Engineer: The target is an S23 ribosomal protein from Bacteroidota, possibly just one domain, and the binder is a 67-residue minibinder.

Target sequence: MGFKFEKLIAWQKALGLSADIHELTLNFPQDEKYILTSQIKRAADSINLNIAEGSTGQTNKQFSVFLGYAIRSGIEVIACLHTAKKRGLIDLENFNKNYDRTEEVIKITQGLRNSLRNGDQSVD

Starting binder: QRYAYIQAGVFFLQQHNIDIEKITAEEFQSLVLKKAPKDTKFFKYMKSLSKEEVQSFFDDLKKQYLQ

A model of the two together, with the target as the first chain:
């Protein structure tokens, strides 16, 4: 039985996305290292780290806050993917693949967050 | 939405230190109705399930939790 977050689908998928983004950036030019490369990797890693941190909370409310942070980090990955594509750093196939994987993580994380909240619509 | 509720169930088990292998599906449903916040979608979902539906949910929850 590991840590609480290890059994969460959202965390498992977010961890996989971190690996995918790492692989994606291996071919980015060195002059992007401290700009786009660092931005997208930080955002991708933040998803799973926020899920893990939130899972240590004692309440659904506390977990929901961290799941919100994870979702915002996922949105940042999407923006970085668009930037990378626009700069010619990734082709359409890699853009679509990582976009879809990021969107899946966002949707799964938002679904978990919604299940822990009341019936009010989220603005996120 | 099924993935969302499975994940909420995983969190619930951990939150309350429940050994999923020592309870039945009906006992799990009862624990959720007793201990989970009543205003959450997860609570309302679990409250709505028939015996057959809660058994199906619990089987899926066990698969995720015990993997």
């Amino acid at each position: 039985m590991g840590f609480k977050f290890e059994k969460l689908i959202a965390w498992q998928k977010a961890l996989g996305l971190s690996a995918d983004i790492h692989e994606l950036t291996l071919n980015f030019p060195q002059d992007e290292k401290y700009i786009l490369t660092s931005q997208i990797k930080r955002a991708a890693d933040s998803i799973n780290l926020n899920i893990a941190e939130g899972s240590t909370g004692q309440t659904n409310k506390q977990f929901s806050v961290f799941l919100g942070y994870a979702i915002r980090s996922g949105i940042e990955v999407i923006a970085c993917l668009h930037t990378a594509k626009k700069r010619g750093l990734i082709d359409l196939e890699n853009f679509n693949k990582n976009y879809d994987r990021t969107e899946e993580v966002i949707k799964i994380t938002q679904g978990l967050r919604n299940s822990l909240r009341n019936g009010d619509q989220s603005v996120d | 939405q099924r993935y969302a509720y499975i994940q909420a169930g995983v969190f619930f088990l951990q939150q309350h230190n429940i050994d999923i292998e020592k309870i039945t599906a009906e006992e799990f449903q009862s624990l959720v109705l007793k201990k989970a916040p009543k205003d959450t979608k997860f609570f309302k979902y679990m409250k709505s399930l028939s015996k057959e539906e809660v058994q199906s949910f619990f089987d899926d929850l066990k698969k995720q939790y015990l993997q």

Where do they meet?

Analyst: The structures and outcomes here are all computed, none measured. The mostly helical site spans target Lys4 to Gln12, Gly54 to Phe63, and Lys107 to Gly119. Binder helix 1 reaches all three stretches, helix 3 and its preceding loop sit around target Ser115, and helix 4 meets target Lys7 and Ile9.

Engineer: What does T40S do? This binder loop threonine rests against target Leu116.

Analyst: Predicted binding is about the same, so the working design keeps Thr40. Serine only grazes target Ser115 through Asn118, suggesting that threonine's methyl contributes little.

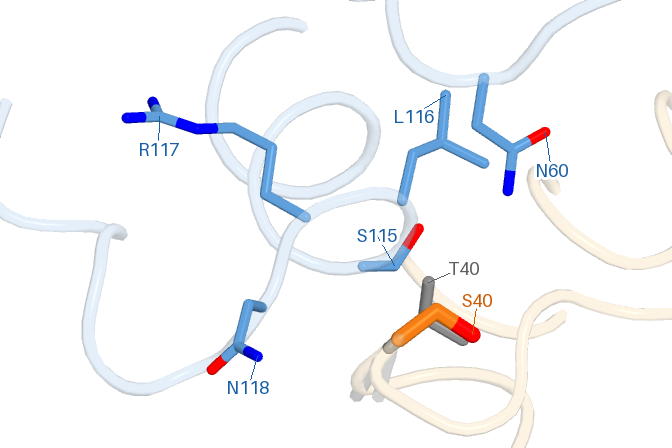
T40S near target Ser115 to Asn118, with the old side chain gray, the new one orange and target residues blue. In every panel, a dashed line is a polar contact in that particular model; some don't hold up in repeat predictions, and the text doesn't count them.

Engineer: And Q7M/K41R? Binder Gln7, in helix 1, hydrogen-bonds to the backbone of target Ile9, Ala10 and Ile108. Lys41, in helix 3, touches target Ser115 and Gly119 and shares a backbone hydrogen bond with Arg117.

Analyst: This variant is far less likely to bind, by the model, and is dropped. It has no reliable placement. Methionine cannot reproduce glutamine's hydrogen bonds, but either change could be responsible.

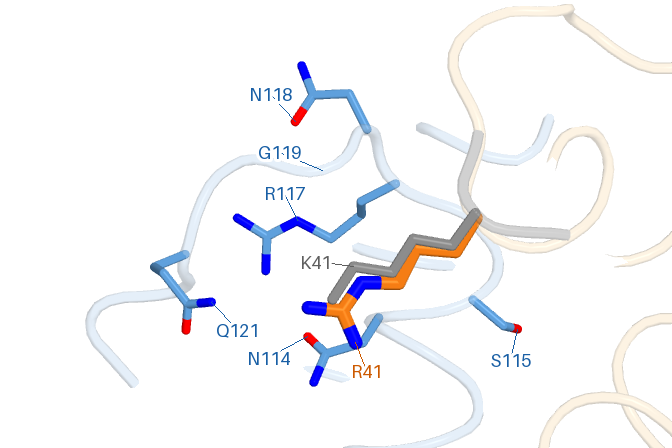
K41R, overlaid on the earlier design's pose, near target Ser115, Arg117 and Gly119.

Engineer: What about Q64F? Binder Gln64, in helix 4, bonds to target Lys7's backbone and touches Ile9.

Analyst: Predicted affinity is lower, so Gln64 stays. The new arrangement is uncertain, though a phenyl ring cannot supply that hydrogen bond, which may explain the loss.

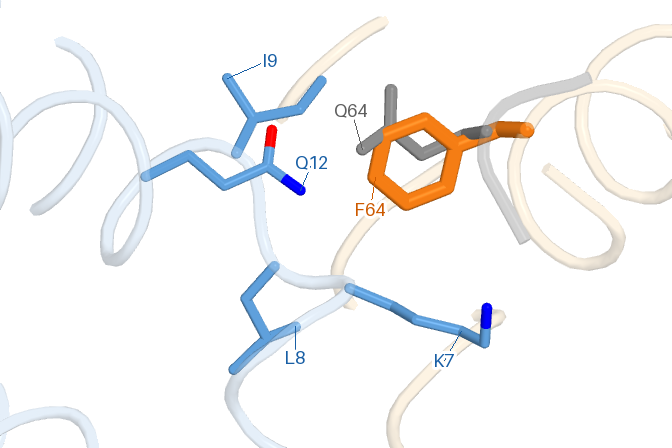
Q64F beside target Lys7, Ile9 and Gln12.

Engineer: Q7G/K41G removes the binder side chains lying against target Ile9 and Ser115, respectively. What happens?

Analyst: Predicted binding is weaker, and neither change is kept. No dependable pose emerges. Glycine gives up side-chain contacts and can loosen helices, either of which could matter.

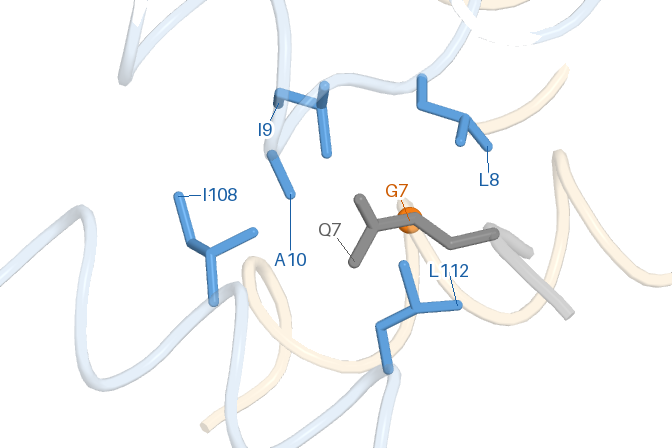
Q7G among target Ile9, Ala10, Ile108 and Leu112.

Engineer: How about V10I/K41G? It again removes the lysine beside target Ser115, and enlarges binder Val10, which meets target Lys7 and Leu8 from helix 1.

Analyst: Predicted affinity is essentially unchanged, and the working design stands. Ile10 keeps valine's partners, while Gly41 merely brushes target Ser115 and Arg117. That points toward Q7G as the previous variant's problem, unless isoleucine compensates here.

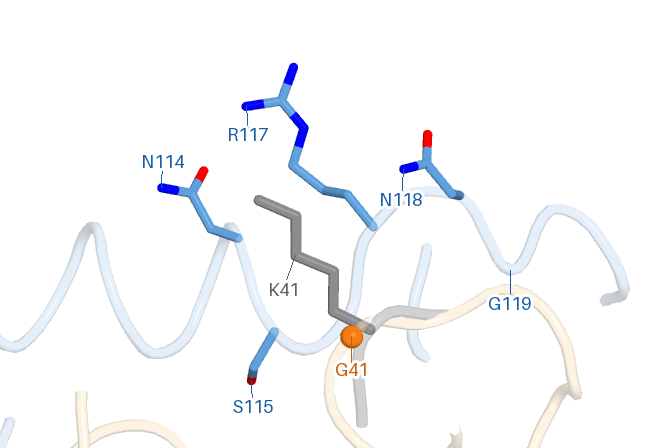
K41G near target Ser115, Arg117 and Gly119.

Engineer: What if K41N alone replaces that lysine beside target Ser115 and Gly119?

Analyst: Predicted binding is stronger, and K41N enters the working design. Asn41 retains the contact with target Ser115 and the backbone pairing with Arg117, adding side-chain hydrogen bonds to the backbone of Asn114 and Arg117. A short polar group seems to suit the end of this target helix.

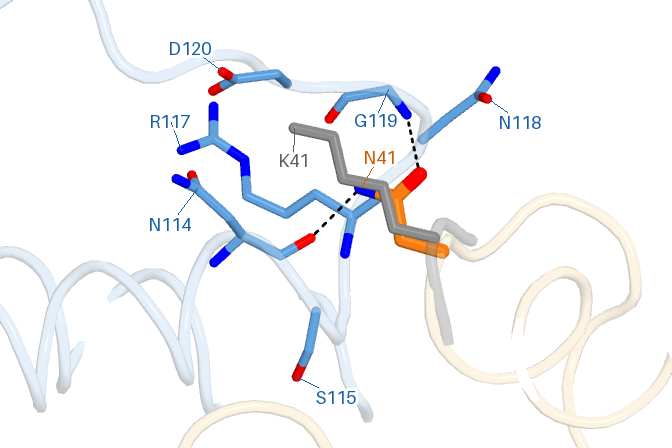
K41N with target Asn114, Ser115 and Arg117.

Engineer: What about Y3I/F11W in helix 1? Binder Tyr3 lies against target Ile9 and Ile108, and Phe11 against target Ser55, Asn60 and Phe63.

Analyst: Predicted affinity is much higher, so both changes carry forward. Ile3 keeps tyrosine's partners. Trp11 touches target Ser55 and Phe63, reaches Leu116 and hydrogen-bonds to Asn60. Binder Gln15 and Tyr65 also gain hydrogen bonds to target Lys4 and Lys7, respectively. The larger ring, with its NH donor, plausibly helps, but the two changes' contributions cannot be separated.

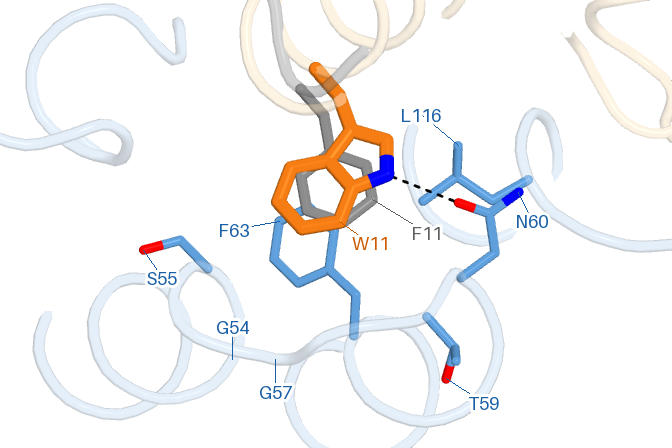
F11W among target Ser55, Asn60, Phe63 and Leu116.

Engineer: And V10I alone, where the binder's valine still meets target Lys7 and Leu8?

Analyst: The variant is about as likely to bind, by the model, so Val10 remains. Isoleucine touches the same pair, and its extra carbon apparently adds little.

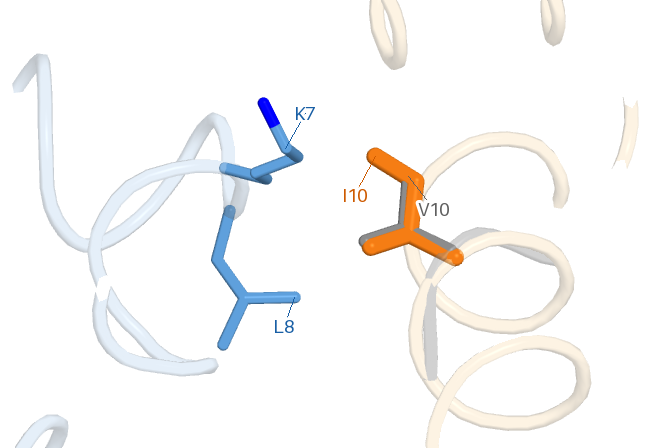
V10I beside target Lys7 and Leu8.

Engineer: How does Q14W/F42T fare? Binder Gln14, in helix 1, touches target Lys4 and bonds to its backbone. Phe42, in helix 3, pairs backbone to backbone with target Ser115.

Analyst: Predicted binding is far weaker, and both are discarded. Trp14 touches Lys4 without the hydrogen bond, while Thr42 adds one to Ser115's backbone. Binder Gln15 trades target Lys4 for Asn60, and Thr40 leaves target Leu116. The lost Lys4 bonds may matter, as may removing a ring that could support the binder's fold.

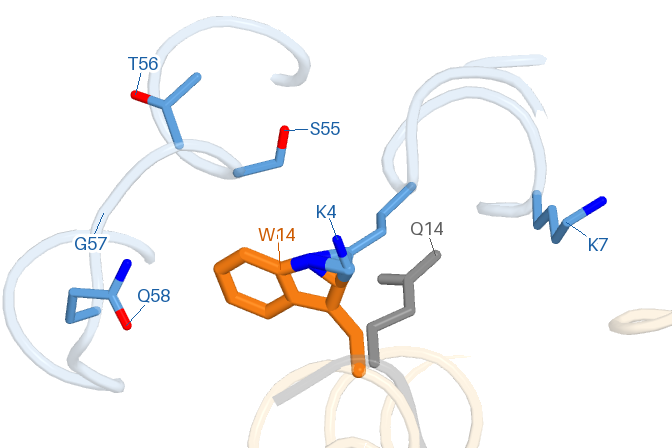
Q14W near target Lys4, Lys7 and Gln58.

Engineer: What about Q7D? Binder Gln7 currently touches target Ile9, Ala10 and Leu112, bonding to the backbone of Ala10 and Ile108.

Analyst: This variant is far more likely to bind, by the model, and becomes the working design. Asp7 bonds to the backbone of target Ile9 and Ala10 and nestles against Leu8, Ile9 and Leu112. Binder Ile6 gains contact with target Ile9, and Phe42 with target Ser115. A short carboxylate is probably well placed to accept hydrogen bonds from neighboring backbone NH groups where a target helix begins.

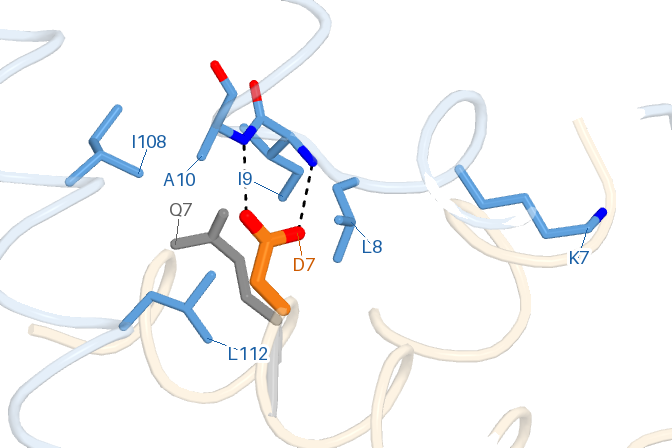
Q7D among target Leu8, Ile9, Ala10 and Leu112.

Engineer: And V10W, replacing the binder valine against target Lys7 and Leu8?

Analyst: Predicted affinity is much lower, so valine stays. Trp10 finds no lasting contact. Binder Gln14 and Gln15 lose their bonds to target Lys4, and Gln15 swaps target Gln58 for Asn60, although Trp11 now touches Lys4. The bulky ring may unsettle how helix 1 sits.

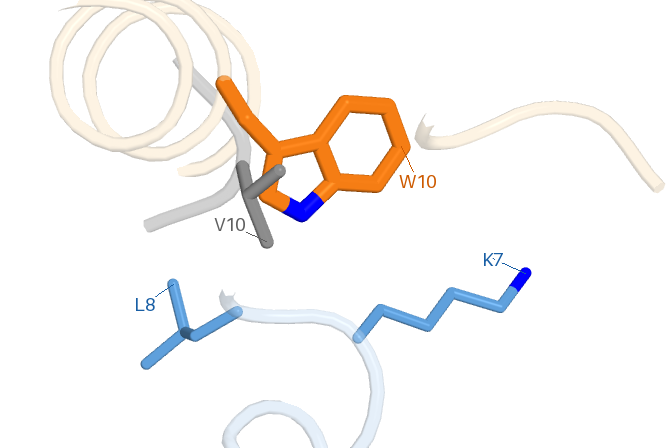
V10W next to target Lys7 and Leu8.

Engineer: What does N41D do? The binder's Asn41 side chain bonds to the backbone of target Asn114 and Arg117.

Analyst: Predicted binding hardly moves, and Asn41 is retained. Aspartate loses both side-chain bonds but keeps the Ser115 contact and backbone pairing with Arg117. Those two bonds therefore don't fully explain asparagine's earlier gain; compact, polar shape may count for more.

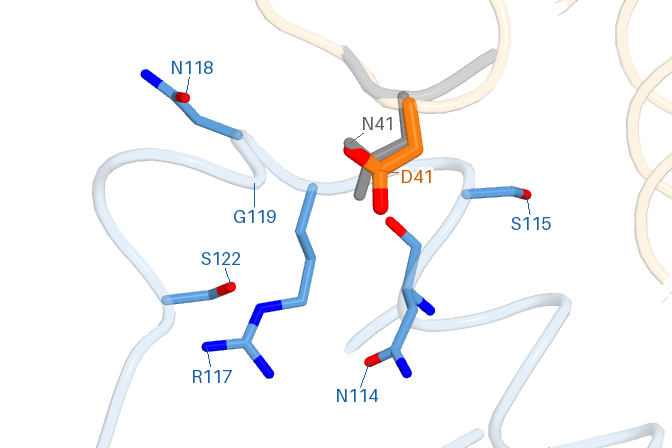
N41D with target Asn114, Ser115 and Arg117.

Engineer: How about D7Y, where binder Asp7 bonds to the backbone of target Ile9 and Ala10?

Analyst: The variant is much less likely to bind, by the model, so Asp7 stays. Its placement is too uncertain to describe. Tyrosine is probably too large here, and it lacks the carboxylate.

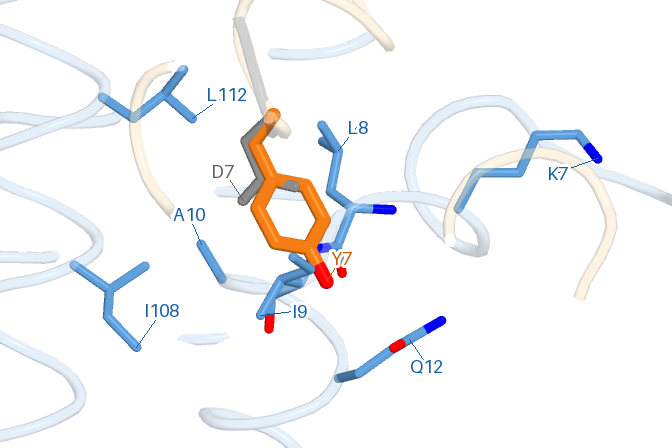
D7Y, overlaid on the earlier design's pose, near target Ile9, Ala10 and Leu112.

Engineer: And W11H? Binder Trp11 contacts target Ser55, Phe63 and Leu116 and bonds to Asn60.

Analyst: Predicted affinity is lower, leaving Trp11 in place. Histidine preserves the Asn60 bond and Phe63 contact but misses Ser55 and Leu116. Binder Gln15 also exchanges its bonds to target Lys4 and Gln58 for one to Asn60. Ring area seems to matter beyond hydrogen bonding.

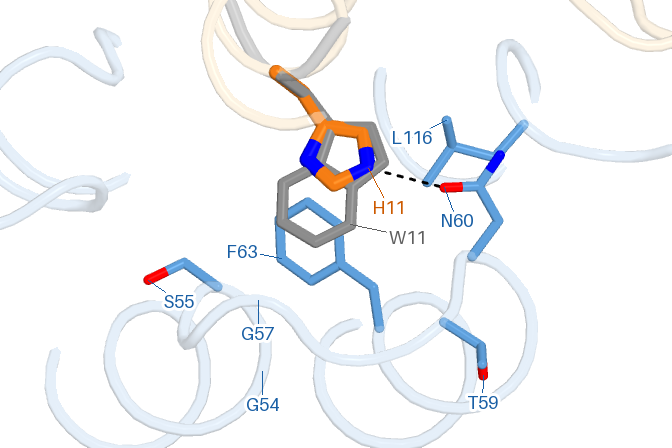
W11H among target Ser55, Asn60, Phe63 and Leu116.

Engineer: What happens with I3W/K44E? Binder Ile3 touches target Ile9 and Ile108, while Lys44, in helix 3, just skims target Gly119.

Analyst: Predicted binding is similar, so neither is adopted. Trp3 additionally reaches target Lys13 and Glu104, Glu44 makes no persistent contact, and binder Asn41 settles against target Asn114. The added contacts bring no evident benefit, though the changes could offset each other.

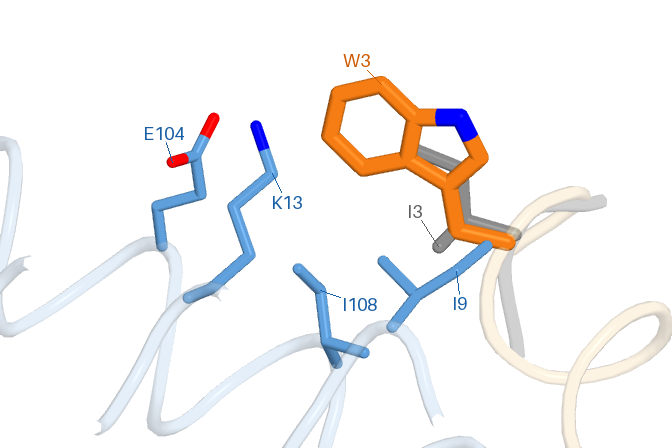
I3W beside target Ile9, Lys13, Glu104 and Ile108.

Engineer: What about N41I/F42I? Binder Asn41 bonds to target Asn114 and Arg117, and Phe42 touches target Ser115 and pairs with its backbone.

Analyst: Predicted binding is weaker, and the pair is set aside. Ile41 touches Asn114 and Ser115 without hydrogen bonds, and Ile42 has no stable target partner. Binder Tyr5, Gln15 and Thr40 lose interactions with target Ser115, Lys4 and Leu116, respectively. Two adjacent beta-branched residues may distort the backbone pairing.

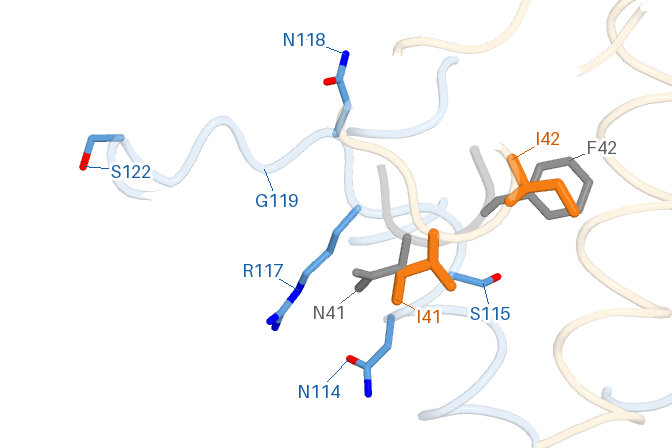
N41I/F42I near target Asn114, Ser115 and Arg117.

Engineer: Which design comes out best overall?

Analyst: The one carrying Y3I/Q7D/F11W/K41N. Its predicted affinity is far higher than the starting binder's, and its interface is modelled with confidence.

Final binder: QRIAYIDAGVWFLQQHNIDIEKITAEEFQSLVLKKAPKDTNFFKYMKSLSKEEVQSFFDDLKKQYLQ

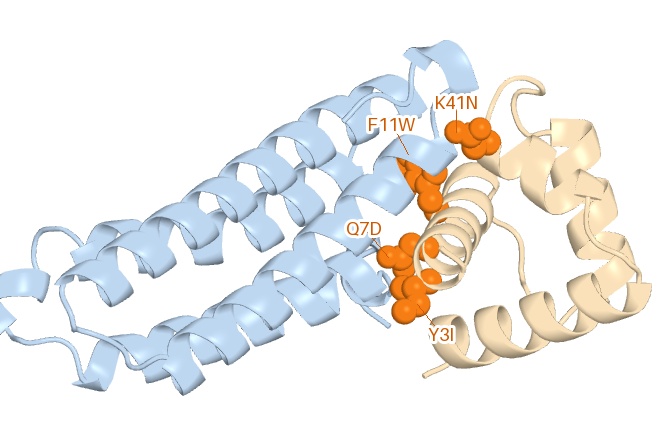
The whole final complex, with the target pale blue, the binder pale orange and side chains that differ from the start as orange spheres.

Engineer: What does this target want from a binder?

Analyst: Along binder helix 1, the predictions favor aspartate at 7, facing the backbone of target Ile9 and Ala10, and tryptophan at 11, spanning target Ser55, Asn60, Phe63 and Leu116. Valine or isoleucine suits position 10, while position 3 appears to accept hydrophobic side chains of different sizes.

Elsewhere they favor asparagine or aspartate at 41, backbone pairing from binder 41 and 42 to target Arg117 and Ser115, and glutamine at 64 beside target Lys7. They disfavor bulky rings at 7 and 10, a smaller ring at 11, and phenylalanine at 64. Keeping binder Gln14 and Phe42 also looks prudent, though that rests only on paired changes.